# Predicted Effects of Binder Substitutions on a SprT-like Domain-Containing Protein

Target, SprT-like domain-containing protein (marine sediment metagenome): MARKPSDLDKRAAKGFQELANISDFFPVSCRFRRIVKPNARGFWLQGAEEFKKHFGYASNYFAGALEYIRLATGWSYPYRSLDVTILKGKRQTSSGAATVGLHGFKSGDIHLVWANGEFTWTVLHELVHLYKKGWEEDRVEQQALRLTLGV

Starting binder, a 68-residue minibinder: MKLNKDIKKMSIEELIEEIEEILEIAKKKLSKKRVKENEEIFEKLKKKKSKEKLRFLLRYIIKKVYKN

Structure prediction before any mutation:
Amino acid sequence: MARKPSDLDKRAAKGFQELANISDFFPVSCRFRRIVKPNARGFWLQGAEEFKKHFGYASNYFAGALEYIRLATGWSYPYRSLDVTILKGKRQTSSGAATVGLHGFKSGDIHLVWANGEFTWTVLHELVHLYKKGWEEDRVEQQALRLTLGV
Amino acid sequence: MKLNKDIKKMSIEELIEEIEEILEIAKKKLSKKRVKENEEIFEKLKKKKSKEKLRFLLRYIIKKVYKN
Repeated sequence: MARKPSDLDKRAAKGFQELANISDFFPVSCRFRRIVKPNARGFWLQGAEEFKKHFGYASNYFAGALEYIRLATGWSYPYRSLDVTILKGKRQTSSGAATVGLHGFKSGDIHLVWANGEFTWTVLHELVHLYKKGWEEDRVEQQALRLTLGV
Repeated sequence: MKLNKDIKKMSIEELIEEIEEILEIAKKKLSKKRVKENEEIFEKLKKKKSKEKLRFLLRYIIKKVYKN
């Protein structure tokens, strides 16, 4: 059961951080939570530190991911900000699932379950949903695949 | 789904061969449009010769073919 990110995830994170550094500021709010019960969330106290260790600063990571999508597709992000909730499940039972974020008037919202491997795909998959609300799941998945692989 | 090959240990040539194999199986289980899209991605990745990207594609197609 590997816990470290793949080489693909590390390379993507570096690129996202670089894009964020050369781009205009974009407001991203990141929260780290753990699932306590099916309907209850608690704080994941170590989450920001673990994320920084693997991917760099979380707000920059997601701002860079948005800029990457803009450059790769020409799409305009339709909201003024992004809210991200990163969820930690039980170590032994985590399957690595992503949830679709909720759409607000001013902010996009995504929820991600942190799973080893595939994190770049998971992030891009949820972000494509925000850019393309009317797309069916298969179409979103194919776009996320192309974005993840750079094709 | 029996995936007893260790994808992390495959060479680029082995990865290409495995993707070719799974794409033939995919023709029987996925729509023609979906197979064609994956084939187009595969052709682009063969030119780049990136093990990590080929591994990702292989895992992705396997998951779609054996989803149930």

All structures and binding effects reported here are computed; none are measured.

The site on the target is mostly helical. Its greasy centre is formed by L8, W121, L145, T148 and L149, with G150 and V151 in a loop at one edge. Charged residues surround it: acidic D7, E118, D138 and E141, and basic R11 and R146. The binder covers this surface with its helices 2 and 3. In the starting design, F56 on helix 3 reaches into the greasy centre, while R34, E40, E52 and K64 form salt bridges around it. Each trial below is compared with the best design so far, called the reference.

## Trial 1: positions 44 and 57

The substitutions are K to F at position 44 and L to I at position 57. On helix 2, K44 touches target V151 but sits near R146, a like charge. On helix 3, L57 contacts target L149.

Against the reference, the variant loses heavily on predicted affinity, so the starting design remains the reference. No reliable bound arrangement is predicted, so the contacts cannot explain the loss or divide it between the two changes.

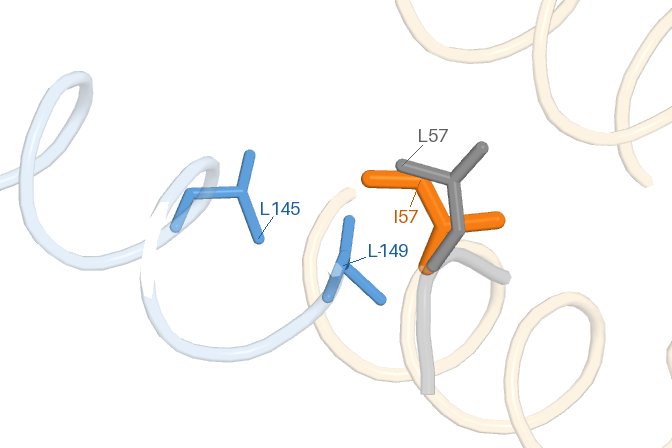
L57I in the binder, with the old side chain in gray, the new one in orange and target residues L145 and L149 in blue. Only one of the repeated predictions is pictured each time, with dashes for its possible hydrogen bonds; the description keeps to bonds found in a majority of the models.

## Trial 2: positions 37 and 38

The substitutions are E to D at position 37 and N to F at position 38, neighbours on helix 2. E37 rests against target Q142, and N38 makes only slight contact with Q142 and L145.

Against the target, this form is predicted to perform better than the reference, and it becomes the new reference. D37 now forms a salt bridge with target R146, and F38 contacts L145. A likely reason is that one change adds a charge pair and the other a greasy contact, though their shares are not separated.

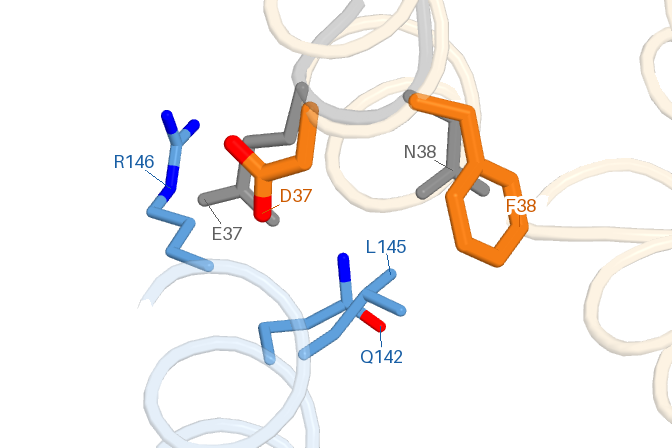
E37D and N38F in the binder, with target residues Q142, L145 and R146.

## Trial 3: positions 34, 52 and 56

The substitutions are R to L at position 34, E to M at position 52 and F to L at position 56. R34 bridges to target D138 and E141; E52 bridges to R11 and touches L8; F56 spans L8, E118, W121, L145, T148 and L149.

Annotation: R34L with E52M and F56L, probably a much worse binder by prediction. The reference stands. L56 keeps only L149, L34 moves to Q142, and M52 touches D7, L8 and R11 without a charge pair. K64 gains a salt bridge with D138. Lost aromatic contact and lost charge pairing may both matter, but the trial cannot rank them.

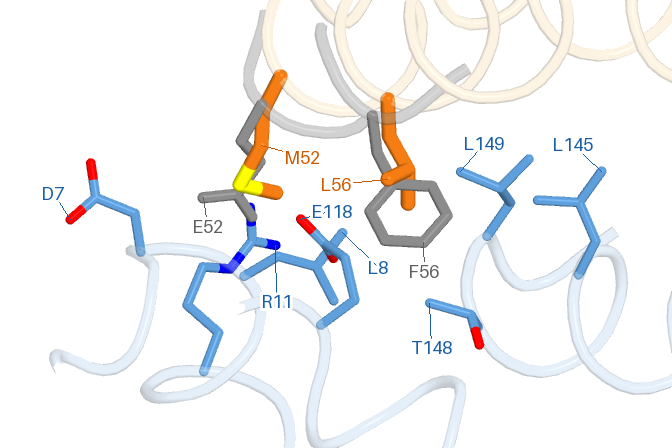
F56L and E52M in the binder, with target residues D7, L8, R11, E118, L145, T148 and L149.

## Trial 4: position 34

The substitution is R to F at position 34, on helix 2, where R34 bridges to target D138 and E141.

Seemingly, the variant's predicted affinity is lower than that of the reference, which is kept. F34 finds no lasting contact with the target. Binder F38 also loses L145 and Y60 loses W121, although L57 gains L145. The probable cause is the loss of two charge pairs with nothing equivalent in return.

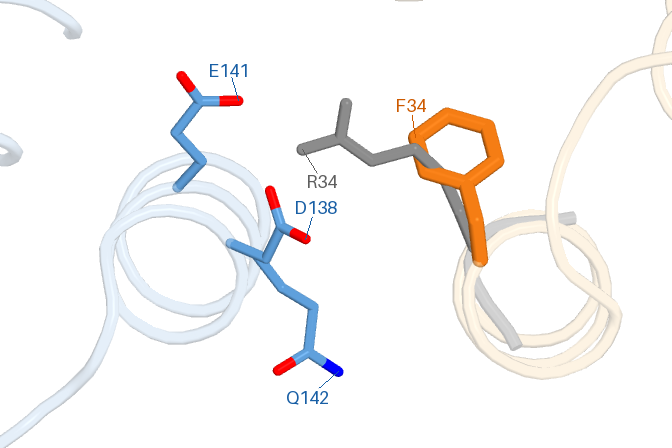
R34F in the binder, with target residues D138, E141 and Q142.

## Trial 5: position 37

The substitution is D to H at position 37, on helix 2, where D37 forms a salt bridge with target R146.

In the event of this change, predicted affinity for the target will probably decrease, and the reference is unchanged. H37 contacts Q142 instead. Histidine carries no negative charge to pair with R146, which plausibly accounts for the loss.

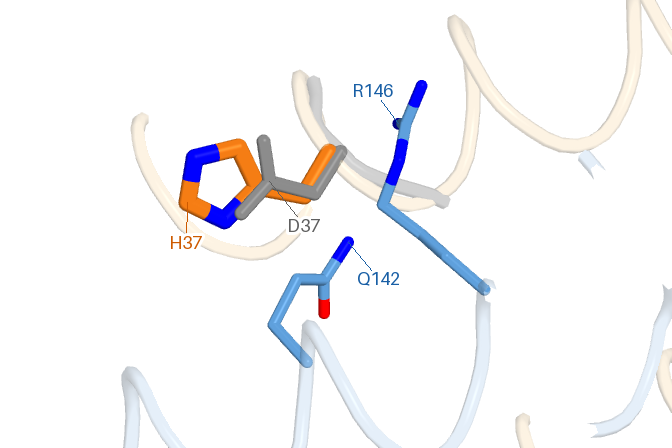
D37H in the binder, with target residues Q142 and R146.

## Trial 6: position 34

The substitution is R to I at position 34, again replacing the arginine that bridges to target D138 and E141.

Computed I34 versus the reference: outcome positive for binding. The variant becomes the new reference. I34 lies against D138, while K64 gains a salt bridge with D138 and Y60 a hydrogen bond to Q142. The gain may come from these neighbours, with K64 supplying some of the positive charge that R34 gave up.

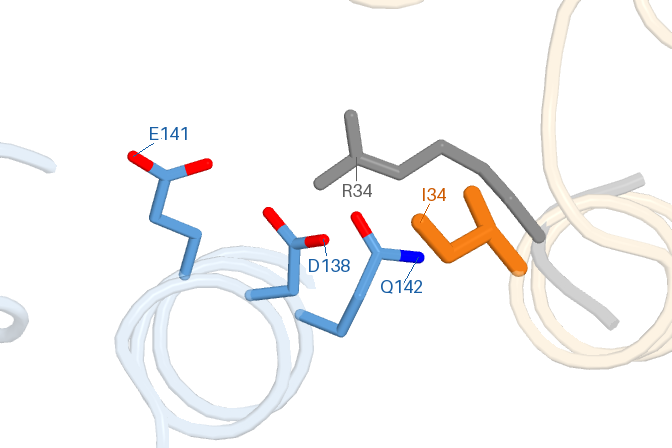
R34I in the binder, with target residues D138, E141 and Q142.

## Trial 7: positions 37, 52 and 60

The substitutions are D to E at position 37, E to R at position 52 and Y to F at position 60. D37 bonds to target Q142 and bridges to R146. E52 bridges to R11 and touches L8, despite lying near like-charged D7. Y60 contacts W121 and L145 and hydrogen-bonds to Q142 and the E141 backbone.

Against the reference, the variant loses on predicted affinity, and the reference is retained. E37 keeps only contact with Q142, R52 only D7, and F60 keeps W121 and L145 without the hydrogen bonds. Two lost salt bridges are a reasonable explanation, but no single change can be blamed.

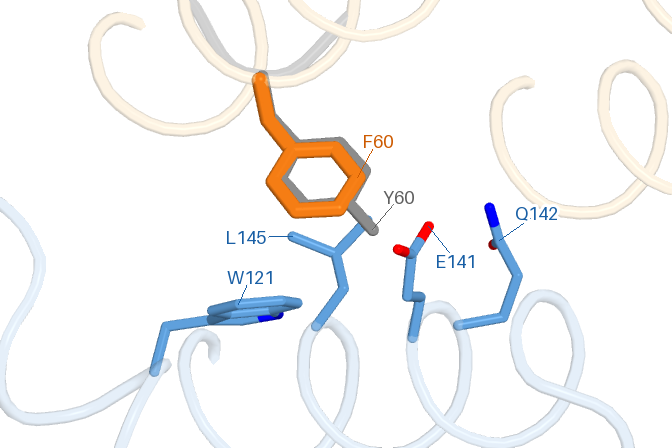
Y60F in the binder, with target residues W121, E141, Q142 and L145.

## Trial 8: positions 34, 44 and 53

The substitutions are I to T at position 34, K to F at position 44 and K to I at position 53. I34 touches target D138, K44 touches V151 near R146, and K53 on helix 3 contacts L149 and hydrogen-bonds to its backbone.

Against the target, this form is predicted to perform far worse than the reference, which stays in place. The binding arrangement is not predicted reliably, so the cause remains open.

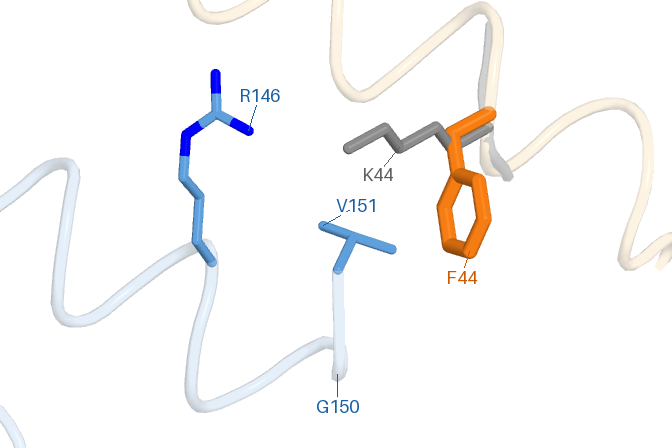
K44F in the binder, laid onto the earlier design's pose, with target residues R146, G150 and V151.

## Trial 9: positions 38, 52 and 53

The substitutions are F to D at position 38, E to N at position 52 and K to L at position 53. F38 contacts target Q142 and L145, E52 bridges to R11, and K53 holds L149.

Annotation: F38D with E52N and K53L, probably a much worse binder by prediction. The reference does not change. Again no dependable pose emerges. Placing a charge where F38 meets L145 is one possible fault, but the trial does not isolate it.

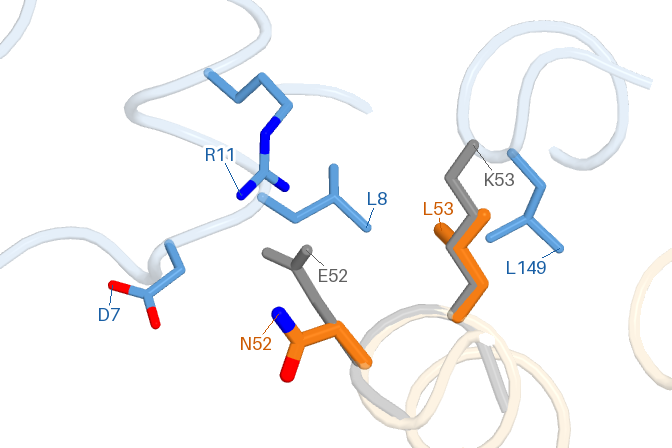
E52N and K53L in the binder, laid onto the earlier design's pose, with target residues D7, L8, R11 and L149.

## Trial 10: position 56

The substitution is F to L at position 56, on helix 3, where F56 contacts target L8, W121, L145, T148 and L149.

Seemingly, the variant's predicted affinity is much lower than that of the reference, which is kept. L56 retains only L149, and Y60 loses its hydrogen bond to Q142. The smaller, non-aromatic side chain probably leaves much of the greasy centre uncovered.

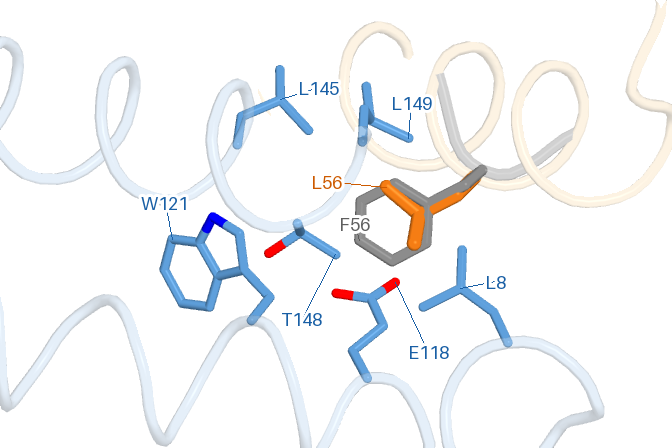
F56L in the binder, with target residues L8, E118, W121, L145, T148 and L149.

## Trial 11: positions 60 and 62

The substitutions are Y to F at position 60 and I to L at position 62, both on helix 3. Y60 contacts target W121 and L145 and hydrogen-bonds to Q142 and the E141 backbone; I62 has no lasting target contact.

In the event of these changes, predicted affinity will probably stay put, and the reference is not replaced. F60 keeps W121 and L145 and also touches E141, while L62 remains out of contact. The retained aromatic ring may offset the lost hydrogen bonds.

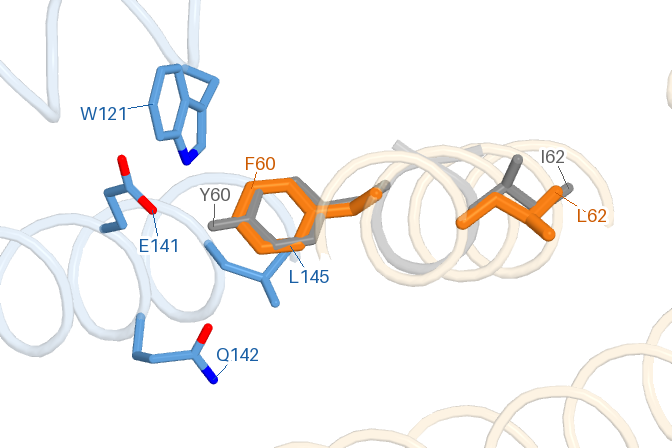
Y60F and I62L in the binder, with target residues W121, E141, Q142 and L145.

## Trial 12: positions 44, 50 and 60

The substitutions are K to I at position 44, S to D at position 50 and Y to F at position 60. K44 touches target V151 near like-charged R146, S50 sits in a loop without lasting contact, and Y60 has the contacts described in trial 11.

Computed I44/D50/F60 versus the reference: outcome positive for binding. The variant becomes the new reference. I44 keeps V151, D50 bridges to R11, and F60 touches W121, E141 and L145. E52 loses its own bridge to R11, and K48 its hydrogen bond to the G150 backbone. Removing the like charge at position 44 and adding a charge pair at position 50 are plausible contributions, not separated here.

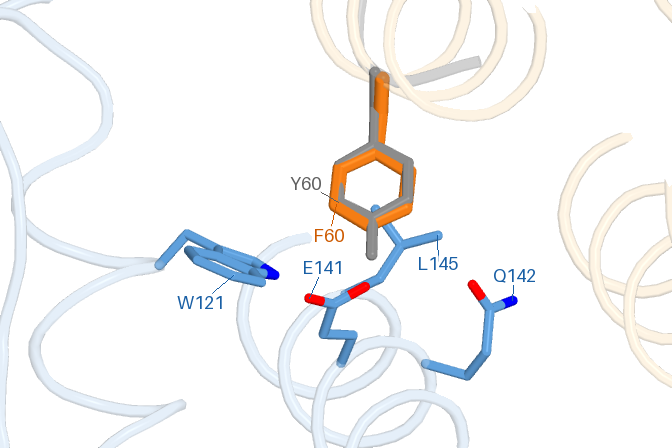
Y60F in the binder, with target residues W121, E141, Q142 and L145.

## Trial 13: positions 64 and 67

The substitutions are K to I at position 64 and K to E at position 67. Near the end of helix 3, K64 bridges to target D138 and E141; K67 only grazes D138.

Against the reference, the variant loses heavily on predicted affinity, so the reference holds. I64 makes only slight contact with E141, and E67 none that lasts. The likely reason is that two acidic target residues lose their positive partner, although E67 may add to the harm.

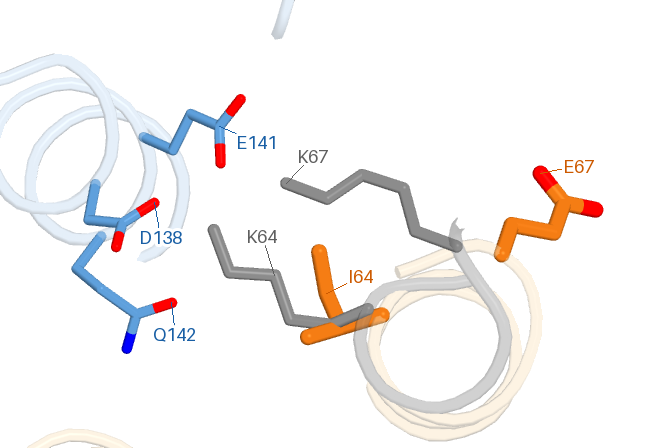
K64I and K67E in the binder, with target residues D138, E141 and Q142.

## Trial 14: position 56

The substitution is F to W at position 56, where F56 contacts target L8, E118, W121, L145, T148 and L149.

Against the target, this form is predicted to perform worse than the reference, which is retained. W56 touches all the same residues, so the contacts do not explain the drop. The larger side chain may simply fit less well.

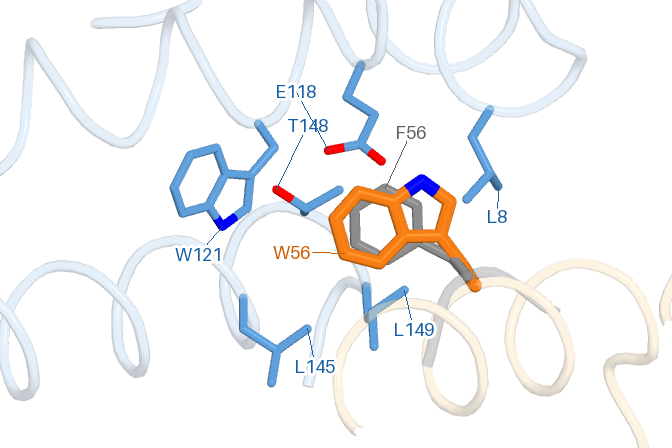
F56W in the binder, with target residues L8, E118, W121, L145, T148 and L149.

## Trial 15: positions 38 and 48

The substitutions are F to L at position 38 and K to R at position 48, both on helix 2. F38 contacts target Q142 and L145; K48 lies at the margin near G150.

Annotation: F38L with K48R, probably a neutral change by prediction. The reference is kept. L38 touches Q142 and L145 only lightly, while R48 hydrogen-bonds to the G150 backbone. The second effect may offset the first.

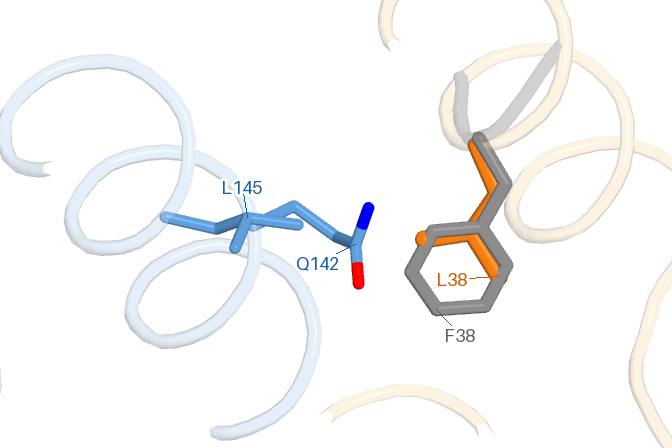
F38L in the binder, with target residues Q142 and L145.

## Trial 16: position 53

The substitution is K to V at position 53, on helix 3. K53 touches target L8 and L149 and hydrogen-bonds to the L149 backbone, but lies near like-charged R11.

Seemingly, the variant's predicted affinity is about the same as that of the reference, which stays. V53 keeps L149, and E52 gains contact with R11. Relief from the like charge may balance the lost hydrogen bond.

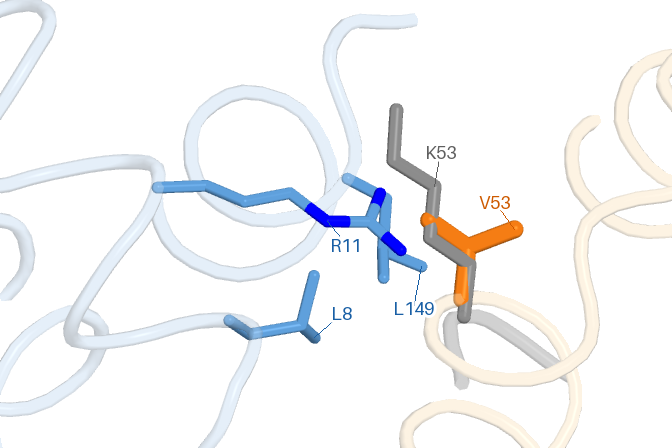
K53V in the binder, with target residues L8, R11 and L149.

## Trial 17: positions 40 and 45

The substitutions are E to W at position 40 and L to Y at position 45, both on helix 2. E40 bridges to target R146; L45 lightly touches L149 and V151.

In the event of these changes, predicted affinity will probably decrease sharply, and the reference is unchanged. The bound pose is too uncertain to interpret. Losing the negative charge opposite R146 could contribute, but the two changes are not separated.

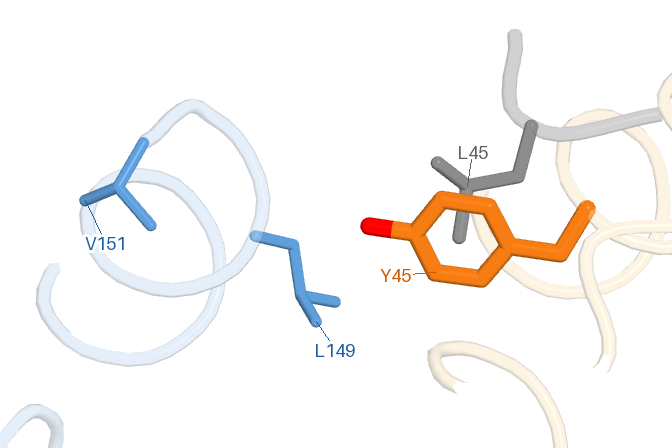
L45Y in the binder, with target residues L149 and V151.

## Trial 18: positions 41 and 56

The substitutions are I to Q at position 41 and F to I at position 56. I41 on helix 2 contacts target L145, R146 and V151; F56 spans the greasy centre.

Computed Q41/I56 versus the reference: outcome strongly negative for binding. The reference remains. Q41 touches R146 and L149, while I56 keeps only L8 and L149. Reduced coverage of the greasy centre is the likely problem, with the share of each change unresolved.

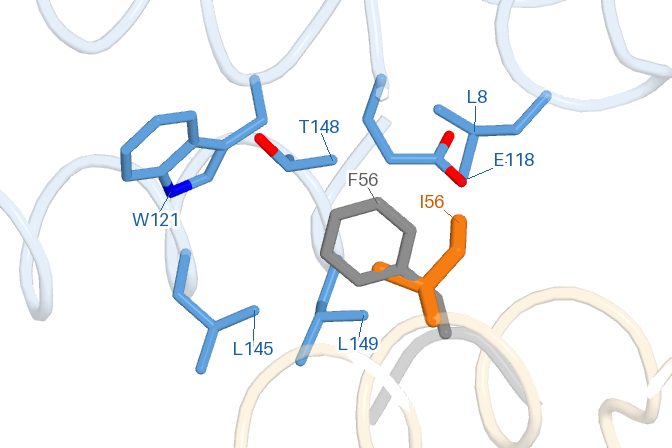
F56I in the binder, with target residues L8, E118, W121, L145, T148 and L149.

## Final design

The best design is the variant from trial 12, which carries I34, D37, F38, I44, D50 and F60. Its predicted affinity is far better than that of the starting binder.

Final binder: MKLNKDIKKMSIEELIEEIEEILEIAKKKLSKKIVKDFEEIFEILKKKKDKEKLRFLLRFIIKKVYKN

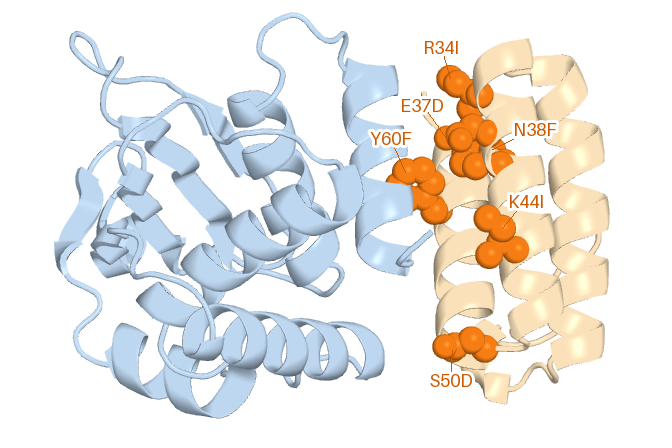
The whole final complex, with the target in pale blue, the binder in pale orange and the side chains that differ from the start as orange spheres.

## What this target wants from a binder

The predictions favor a large aromatic anchor on helix 3. Position 56 is the clearest case: F is preferred, L alone is far worse, and W is worse despite matching contacts. At position 60 an aromatic ring appears sufficient, since F is tolerated in place of Y.

Charge should complement the rim. The predictions favor D at position 37, facing target R146, where H is worse; E at position 40 faces the same arginine. K at position 64 faces D138 and E141, and its replacement by I, tested alongside K67E, is far worse. D at position 50 pairs with R11 in the best design, but its separate value is untested.

On helix 2, position 34 favors I over both R and F. Positions 41 and 44 hold I beside V151 in the best design, though neither is tested alone. Position 38 suits a greasy side chain: F arrives with a gain, and L is tolerated alongside K48R. Position 53 is flexible, accepting K or V.

The main things to avoid are shrinking F56 and removing charges that pair with R146, D138 or E141. K44F also deserves caution: both variants containing it are predicted to be far worse, although other changes accompany it each time.